# Mutating a minibinder against a Sphingobium 2TM effector domain protein

Target sequence: MTDGDFPRLVRDEQRYSDSLSKSHLPAARARYDYLLERRDKIQDQLRIGAMAVNAASLLGVLTALGTNLVSQSKFGVSISDLAYSAACFMLGTILAGAGAVIESWRVPGEAAEQFDRLSREESLRASLDTELNDLNRAQFIDQRDYLHELPPADFGYSLPAAWATTFAYGAWLAGMIMPLWRLSAMIKWLN

Starting binder sequence: MSLEDAKEFLKFLEGEDKELEELEKIVKKNDSDYAKLVLTLIKIAKEINKIYMEFIKEQIKKKES

Folding the sequences together gives this model.
């Protein structure tokens, strides 16, 4: 970098910073923040739903197993069919919980990263108020390049947690195959 | 997750825990190998439910502070 290139670089960053201050689009920013919040809320609702359906189905299957034991009824359901369903629902409950745990571990790390980003942005902005001759050229370039090359922030998204939630619903569906088969057969019998 | 949703889910989990405990009492009275298997499954379900209840209680505490 030549001596003439550095003053131009500083002016370009000043212009960029001024543009952000003056050209903010409040409606677009508000819409973006809303969509991120809605995405996170939907993900939480899906995770809670996966926990609830697996836990409730597990209780139902365990009640059927326990009732079949007490009544000694041949009218009941096959032990192996209900044991399969119970295992599926246990797995689904565990997977939904793992998703919640993964998300709870990831959020502090992302908050720390965002704090670091903000600290660096404040430092760079303060450098723009510093006299050009007093400015540390290497530090300014390093901070500028670092901030401009950062990928977009992806708050609240976790690919492992999303897959855990998906597999939790898969486990629920796998466990439901046998009870739905029996309900379908009973409906045919009544008709 | 909103504070109200967390409280409602905690109520659900508390109901699940109560139902599992009642079922455990019924199954404990039988000595068969089948009853021992069912009892083991009930105990595992109770432990999973307990972990969830503790997690949700912590989330509620964080949101209220």
């Amino acid at each position: 970098m030549t001596d003439g290139d550095f003053p131009r670089l500083v002016r370009d960053e000043q212009r960029y910073s001024d543009s952000l201050s003056k050209s903010h689009l409040p409606a677009a920013r508000a819409r973006y923040d809303y969509l991120l919040e809605r995405r996170d809320k939907i993900q939480d609702q899906l995770r809670i739903g996966a926990m609830a359906v697996n836990a409730a189905s597990l209780l139902g299957v365990l009640t059927a197993l326990g009732t079949n034991l007490v009544s000694q009824s041949k009218f009941g359901v096959s032990i192996s069919d209900l044991a399969y369903s119970a295992a599926c629902f246990m797995l689904g409950t565990i997977l939904a919980g793992a998703g919640a745990v993964i998300e709870s571990w990831r959020v502090p790390g992302e908050a720390a990263e965002q704090f670091d980003r903000l600290s660096r942005e404040e430092s760079l902005r303060a450098s723009l108020d510093t006299e050009l001759n007093d400015l540390n050229r290497a530090q300014f370039i390093d901070q500028r390049d670092y901030l401009h090359e950062l990928p977009p922030a992806d708050f609240g998204y976790s690919l492992p947690a999303a897959w855990a939630t998906t597999f939790a619903y898969g486990a629920w569906l796998a466990g439901m195959i046998m009870p739905l088969w029996r309900l379908s057969a009973m409906i045919k019998w009544l008709n | 997750m909103s504070l109200e949703d967390a409280k409602e889910f905690l109520k659900f989990l508390e109901g699940e825990d109560k139902e599992l405990e009642e079922l455990e009492k019924i199954v404990k009275k039988n000595d068969s190998d089948y009853a021992k298997l069912v009892l083991t499954l009930i105990k595992i379900a109770k432990e999973i439910n307990k972990i969830y209840m503790e997690f949700i209680k912590e989330q509620i505490k964080k949101k209220e502070s």

The target is the SMODS and SLOG-associating 2TM effector domain-containing protein from Sphingobium yanoikuyae. The site is helical and mostly nonpolar. Helix 1 of the 65-residue binder runs along target I48, M51, A52, A55, L59 and L62, while helix 2 reaches target L58, L65, L69, M90, T93 and I94.

All structures and effects on binding here are computed predictions, with no laboratory measurement behind them. Each round mutates the incumbent, the best binder so far. Residues belong to the binder unless labelled as the target's.

## Round 1

As a result of E to M at position 16 and Y to L at position 52, much predicted affinity is lost. In the starting design, E16 rests on target L59, and Y52 meets target M51 while hydrogen bonding to the backbone of target T93 and G97. Leucine's side chain cannot form such bonds, a possible cause, but the variant cannot be placed reliably.

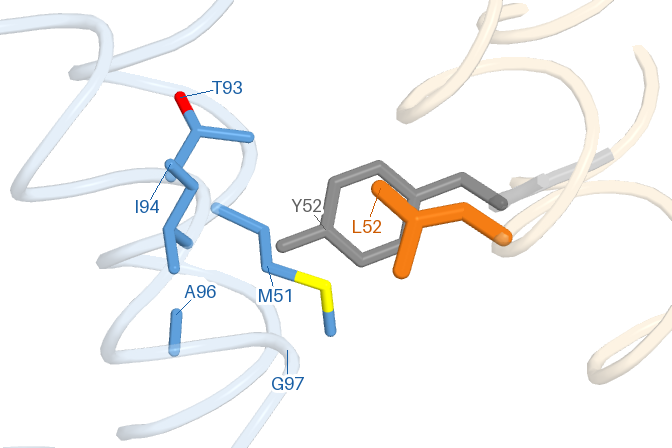
Y to L at position 52 near target M51, T93 and G97, with the old side chain gray, the new one orange and target residues blue. Each close-up shows one of several predicted models, with close polar atoms joined by dashes; a bond that most other predictions lack is treated as absent in the text.

## Round 2

With Y to D at position 34 and I to L at position 48, the modelled complex seems more tightly bound. Y34 contacts target L65, L69 and I79 and bonds to the target L65 backbone, whereas the smaller D34 only grazes target L69 and I79. L48 keeps target T93 and I94; elsewhere, I42 gains target L62 and A35 loses target L69. These contacts do not readily explain the gain. Both mutations carry forward.

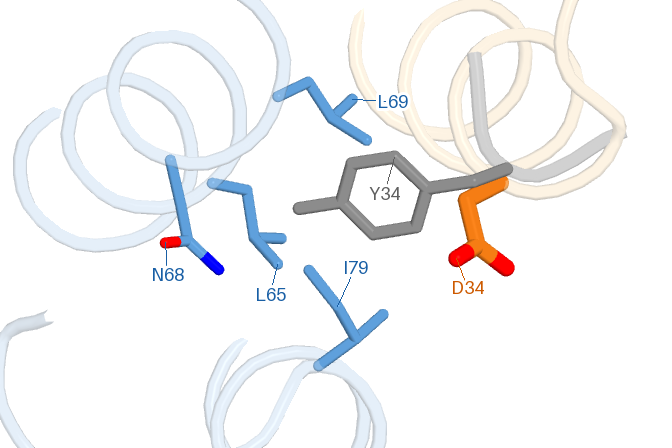
Y to D at position 34, beside target L65, L69 and I79.

## Round 3

F to I at position 9 and I to R at position 26 leave a predicted binder about as good as the incumbent, which stays. I9 holds target I48 and M51 but gives up target A52, and R26 drops a faint contact with target V70. The ring at position 9 appears dispensable.

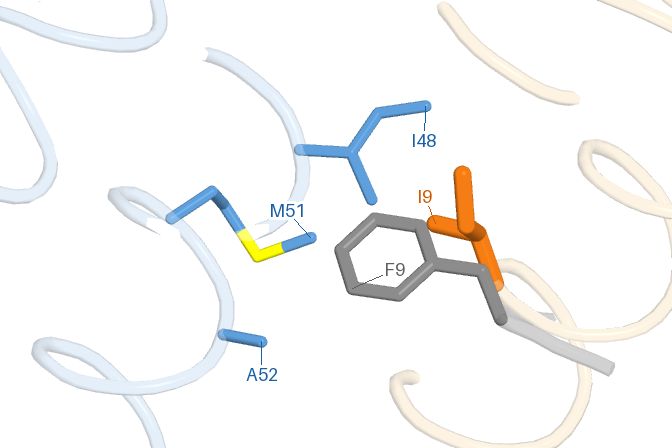
F to I at position 9, facing target I48, M51 and A52.

## Round 4

F to W at position 9 with L to S at position 41, versus the incumbent: a large predicted advantage to the incumbent. W9 keeps the same partners as I9 in round 3. Small, polar S41 hardly reaches target L62 and M90, which leucine covers, and M1, F12 and I42 also shed contacts. Uncovering that nonpolar patch is a plausible cost, though tryptophan's bulk may contribute.

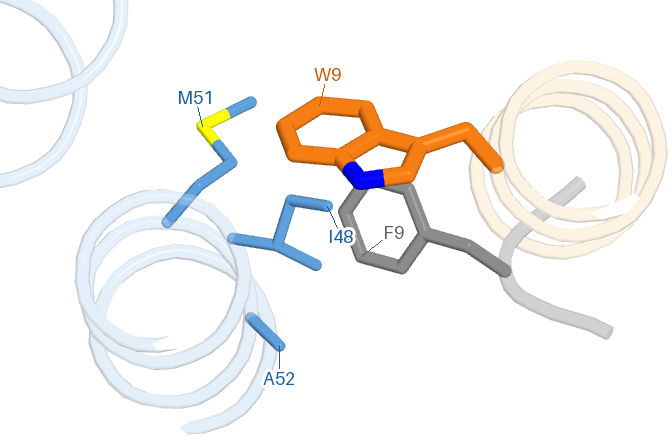
F to W at position 9, facing target I48, M51 and A52.

## Round 5

With A to F at position 45 and L to A at position 48, the binder is expected to bind far less avidly. In the incumbent, A45 sits against target L58, and L48 against target T93 and I94. No dependable arrangement emerges, so crowding at 45 and a cavity at 48 are only conjectures.

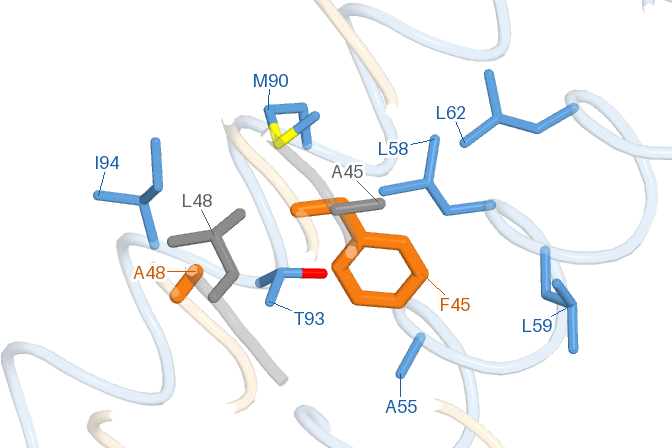
A to F at position 45 and L to A at position 48, near target L58, T93 and I94.

## Round 6

The calculations indicate that V to A at position 38 with L to I at position 41 strongly disfavors complex formation. A38 retains target L65 but loses target L69, while I41 still meets target L62 and M90. So modest a change hardly explains the drop, although isoleucine's branching near the backbone may alter the fit.

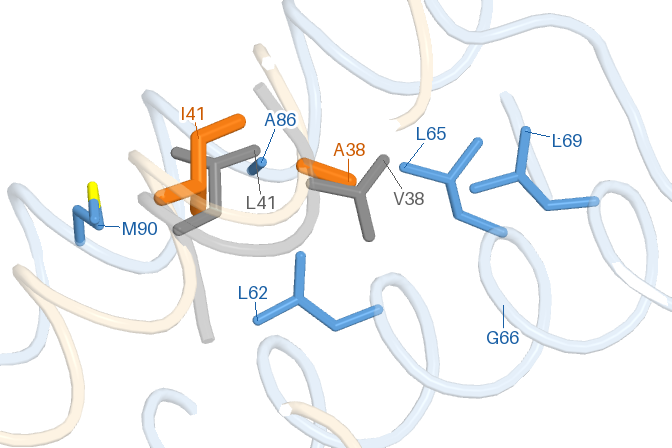
V to A at position 38 and L to I at position 41, near target L62, L65, L69 and M90.

## Round 7

As a result of A to W at position 45 and Y to L at position 52, computed affinity falls sharply. The variant finds no convincing position on the target. Tryptophan may be too large beside target L58, and leucine again removes the group that bonds to the backbone of target T93 and G97.

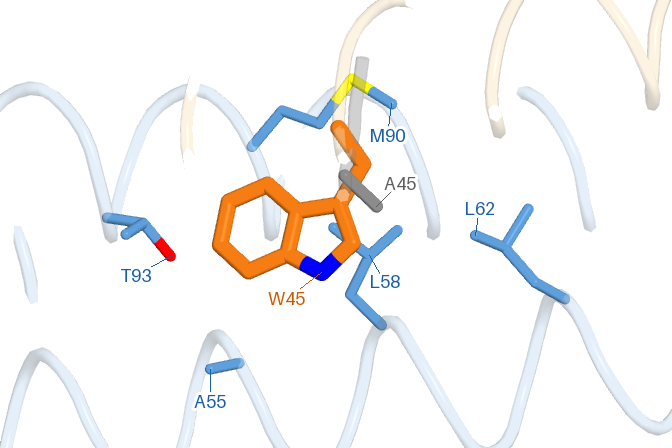
A to W at position 45, among target A55, L58 and L62.

## Round 8

With M to K at position 1 and I to W at position 42, the modelled complex seems far more loosely bound. The incumbent's M1 lies on target I48 and its I42 on target L62. Added charge or bulk could upset these nonpolar pairings, but the variant's placement is too uncertain to tell.

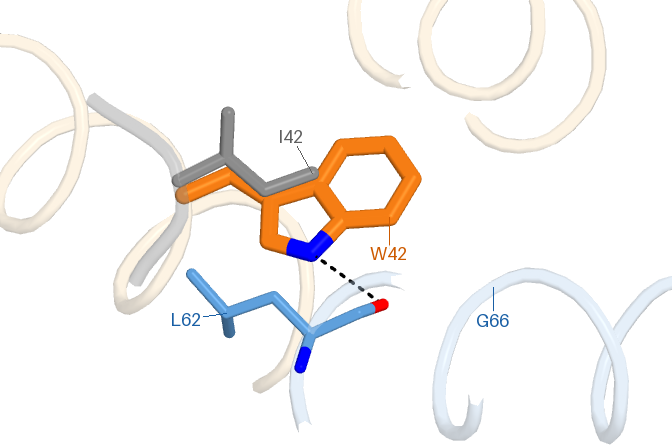
I to W at position 42, next to target L62 and G66.

## Round 9

M to L at position 1 and L to I at position 48 leave a roughly equal binder in the prediction, and neither is kept. L1 touches target I48 and bonds through its backbone to target D44. The restored I48 keeps target I94 but loses target T93. This tie hints that round 2 owes more to D34, without isolating it.

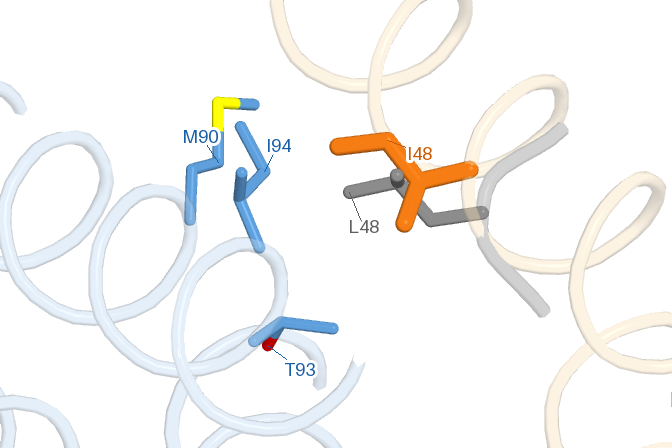
L to I at position 48, near target M90, T93 and I94.

## Round 10

L to I at position 23 with A to L at position 45, against the incumbent: the incumbent leads widely in predicted binding. I23 keeps target T63 but loses target L62. L45 meets target L58, as alanine does, and E16 gains target A55. Either the lost contact or the extra volume at 45 could be responsible.

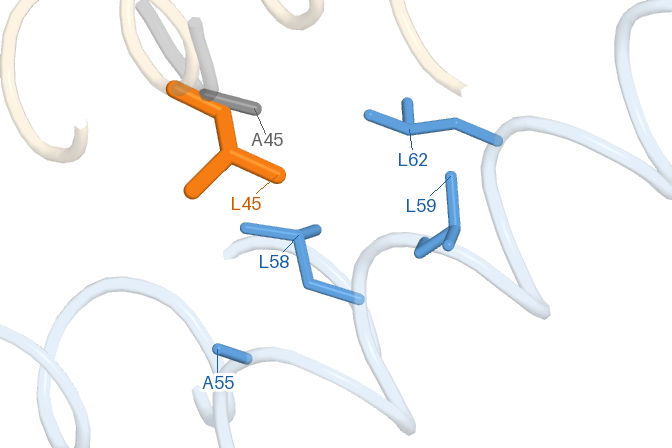
A to L at position 45, among target A55, L58 and L62.

## Round 11

With L to V at position 13 and E to R at position 16, the modelled binder may well bind less avidly. The shorter V13 loses a light touch on target M51, while R16 stays on target L59. F9 and F12 lose target A52 and A56 respectively, suggesting that helix 1 sits less snugly.

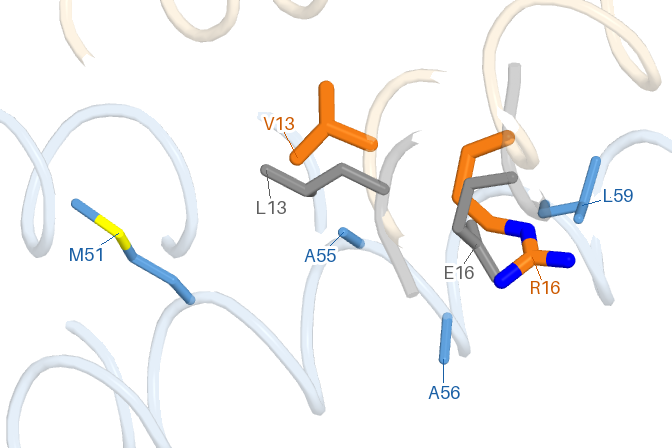
L to V at position 13 and E to R at position 16, near target M51 and L59.

## Round 12

By calculation, L to E at position 23 with A to V at position 45 heavily disfavors the complex. There is no trustworthy bound structure to inspect. Glutamate brings charge where leucine covers target L62 and T63, which may be costly, and valine adds bulk beside target L58.

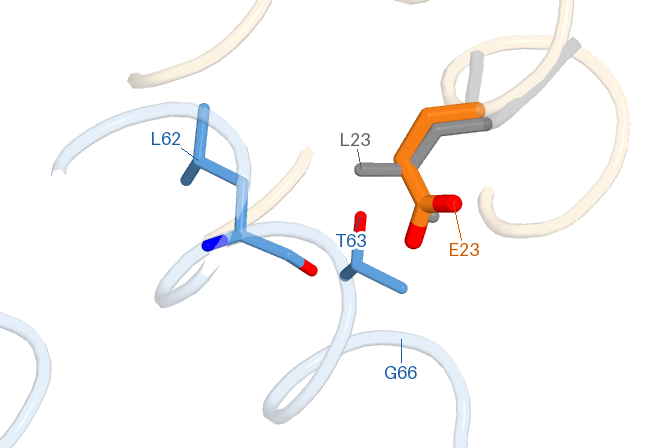
L to E at position 23, beside target L62, T63 and G66.

## Round 13

As a result of L to I at position 41 and Y to E at position 52, predicted affinity drops steeply. I41 preserves contact with target L62 and M90. E52 loses tyrosine's hydrogen bonds and merely brushes target M51, A55 and T93. A carboxylate probably suits this uncharged patch poorly, though I41 also features in the round 6 loss.

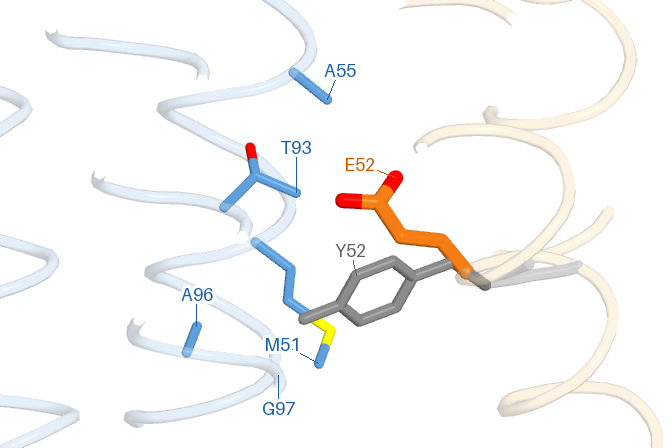
Y to E at position 52, near target M51, A55 and T93.

## Round 14

With N to F at position 30 and Y to H at position 52, the modelled complex seems much more tightly bound. Loop residue N30 only skims target L69, whereas F30 covers target L69 and V70. H52 keeps target M51 and the bond to the target T93 backbone, but releases target G97. V27 and A35 gain target L69, and L41 gains target A83. Better burial of target L69 may drive the gain, though neither mutation is tested alone. Both carry forward.

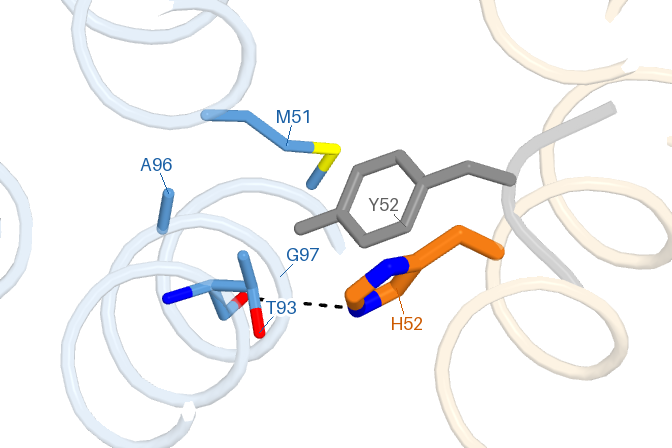
Y to H at position 52, near target M51, T93 and G97.

## Round 15

E to I at position 16 and A to Y at position 45 leave a weaker predicted binder. I16 keeps target L59 but loses target A55. Y45 retains target L58, adds target A55 and L62, and bonds to the target A55 backbone. The added contacts may not repay the cost of accommodating a large ring.

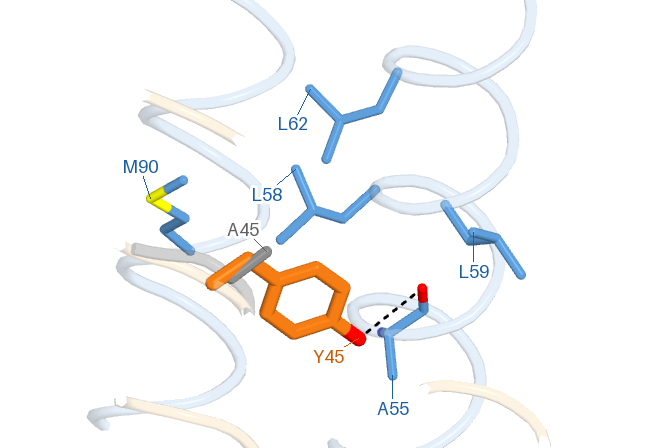
A to Y at position 45, among target A55, L58 and L62.

## Round 16

E to D at position 16 with I to M at position 44, versus the incumbent: about a tie in computed binding, so the incumbent stays. The shorter D16 loses target A55 but holds target L59, and M44 takes over isoleucine's contact with target M90. Both mutations conserve side-chain character, which may explain the tolerance.

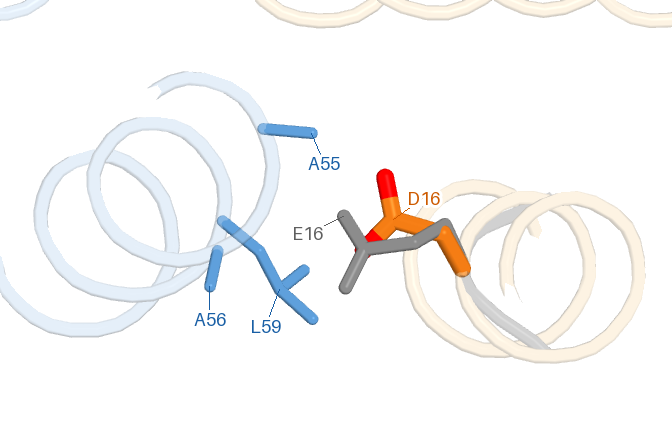
E to D at position 16, beside target A55, A56 and L59.

## Round 17

With E to I at position 16 and I to T at position 56, the modelled binder may well bind just as before; neither is kept. I16 again holds only target L59, and position 56 has no lasting target contact either way. This points to Y45 as the likelier liability in round 15.

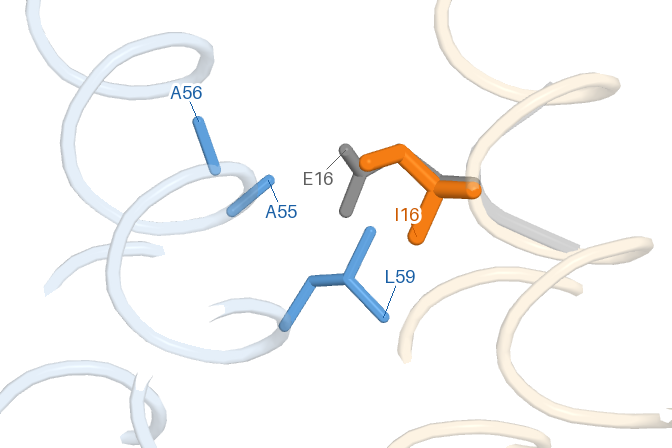
E to I at position 16, beside target A55, A56 and L59.

## Round 18

The calculations indicate that S to Y at position 32 with L to F at position 41 strongly disfavors binding. Y32 turns a glancing contact with target L69 into a close one and bonds to its backbone. F41 adds target A86 to leucine's partners. However, V27 and F30 lose target L69, and H52 loses its bond to target T93, so the new rings may displace more useful contacts.

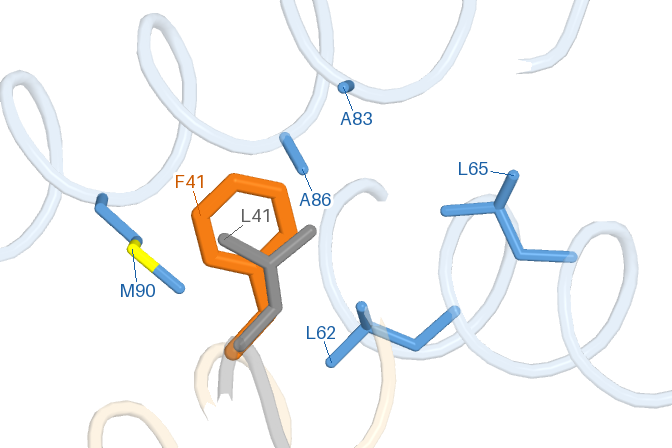
L to F at position 41, among target L62, A83, A86 and M90.

## What this target wants

The best design comes from round 14 and is predicted to bind far better than the start. It carries F30, D34, L48 and H52.

Final sequence: MSLEDAKEFLKFLEGEDKELEELEKIVKKFDSDDAKLVLTLIKIAKELNKIHMEFIKEQIKKKES

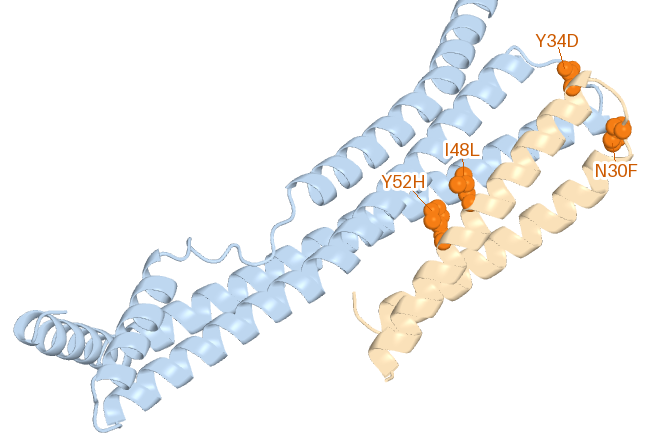
The final complex, with the target pale blue, the binder pale orange and side chains that differ from the start as orange spheres.

The predictions favor a closely fitted nonpolar face across both helices. F9, F12, L20 and L23 line the stretch from target I48 to T63, while V38, L41, I42, A45 and L48 cover target L58, L62, L65, M90 and I94. At one end, they favor a hydrophobic loop residue, F30, over target L69 and V70, with the small D34 nearby. At the other, they favor a hydrogen-bonding ring at 52, histidine or tyrosine, directed at the target T93 backbone.

Mutations come in pairs, so preferences at single positions remain inferences. There appears to be room for isoleucine at 9 or 48, methionine at 44, and aspartate or isoleucine at 16. The predictions favor keeping alanine at 45 and leucine at 23 and 41, since every variant that changes them fares worse. They also argue against shrinking V38, placing tryptophan at 42, putting leucine or glutamate at 52, or adding bulk to the middle of the interface merely to gain contacts.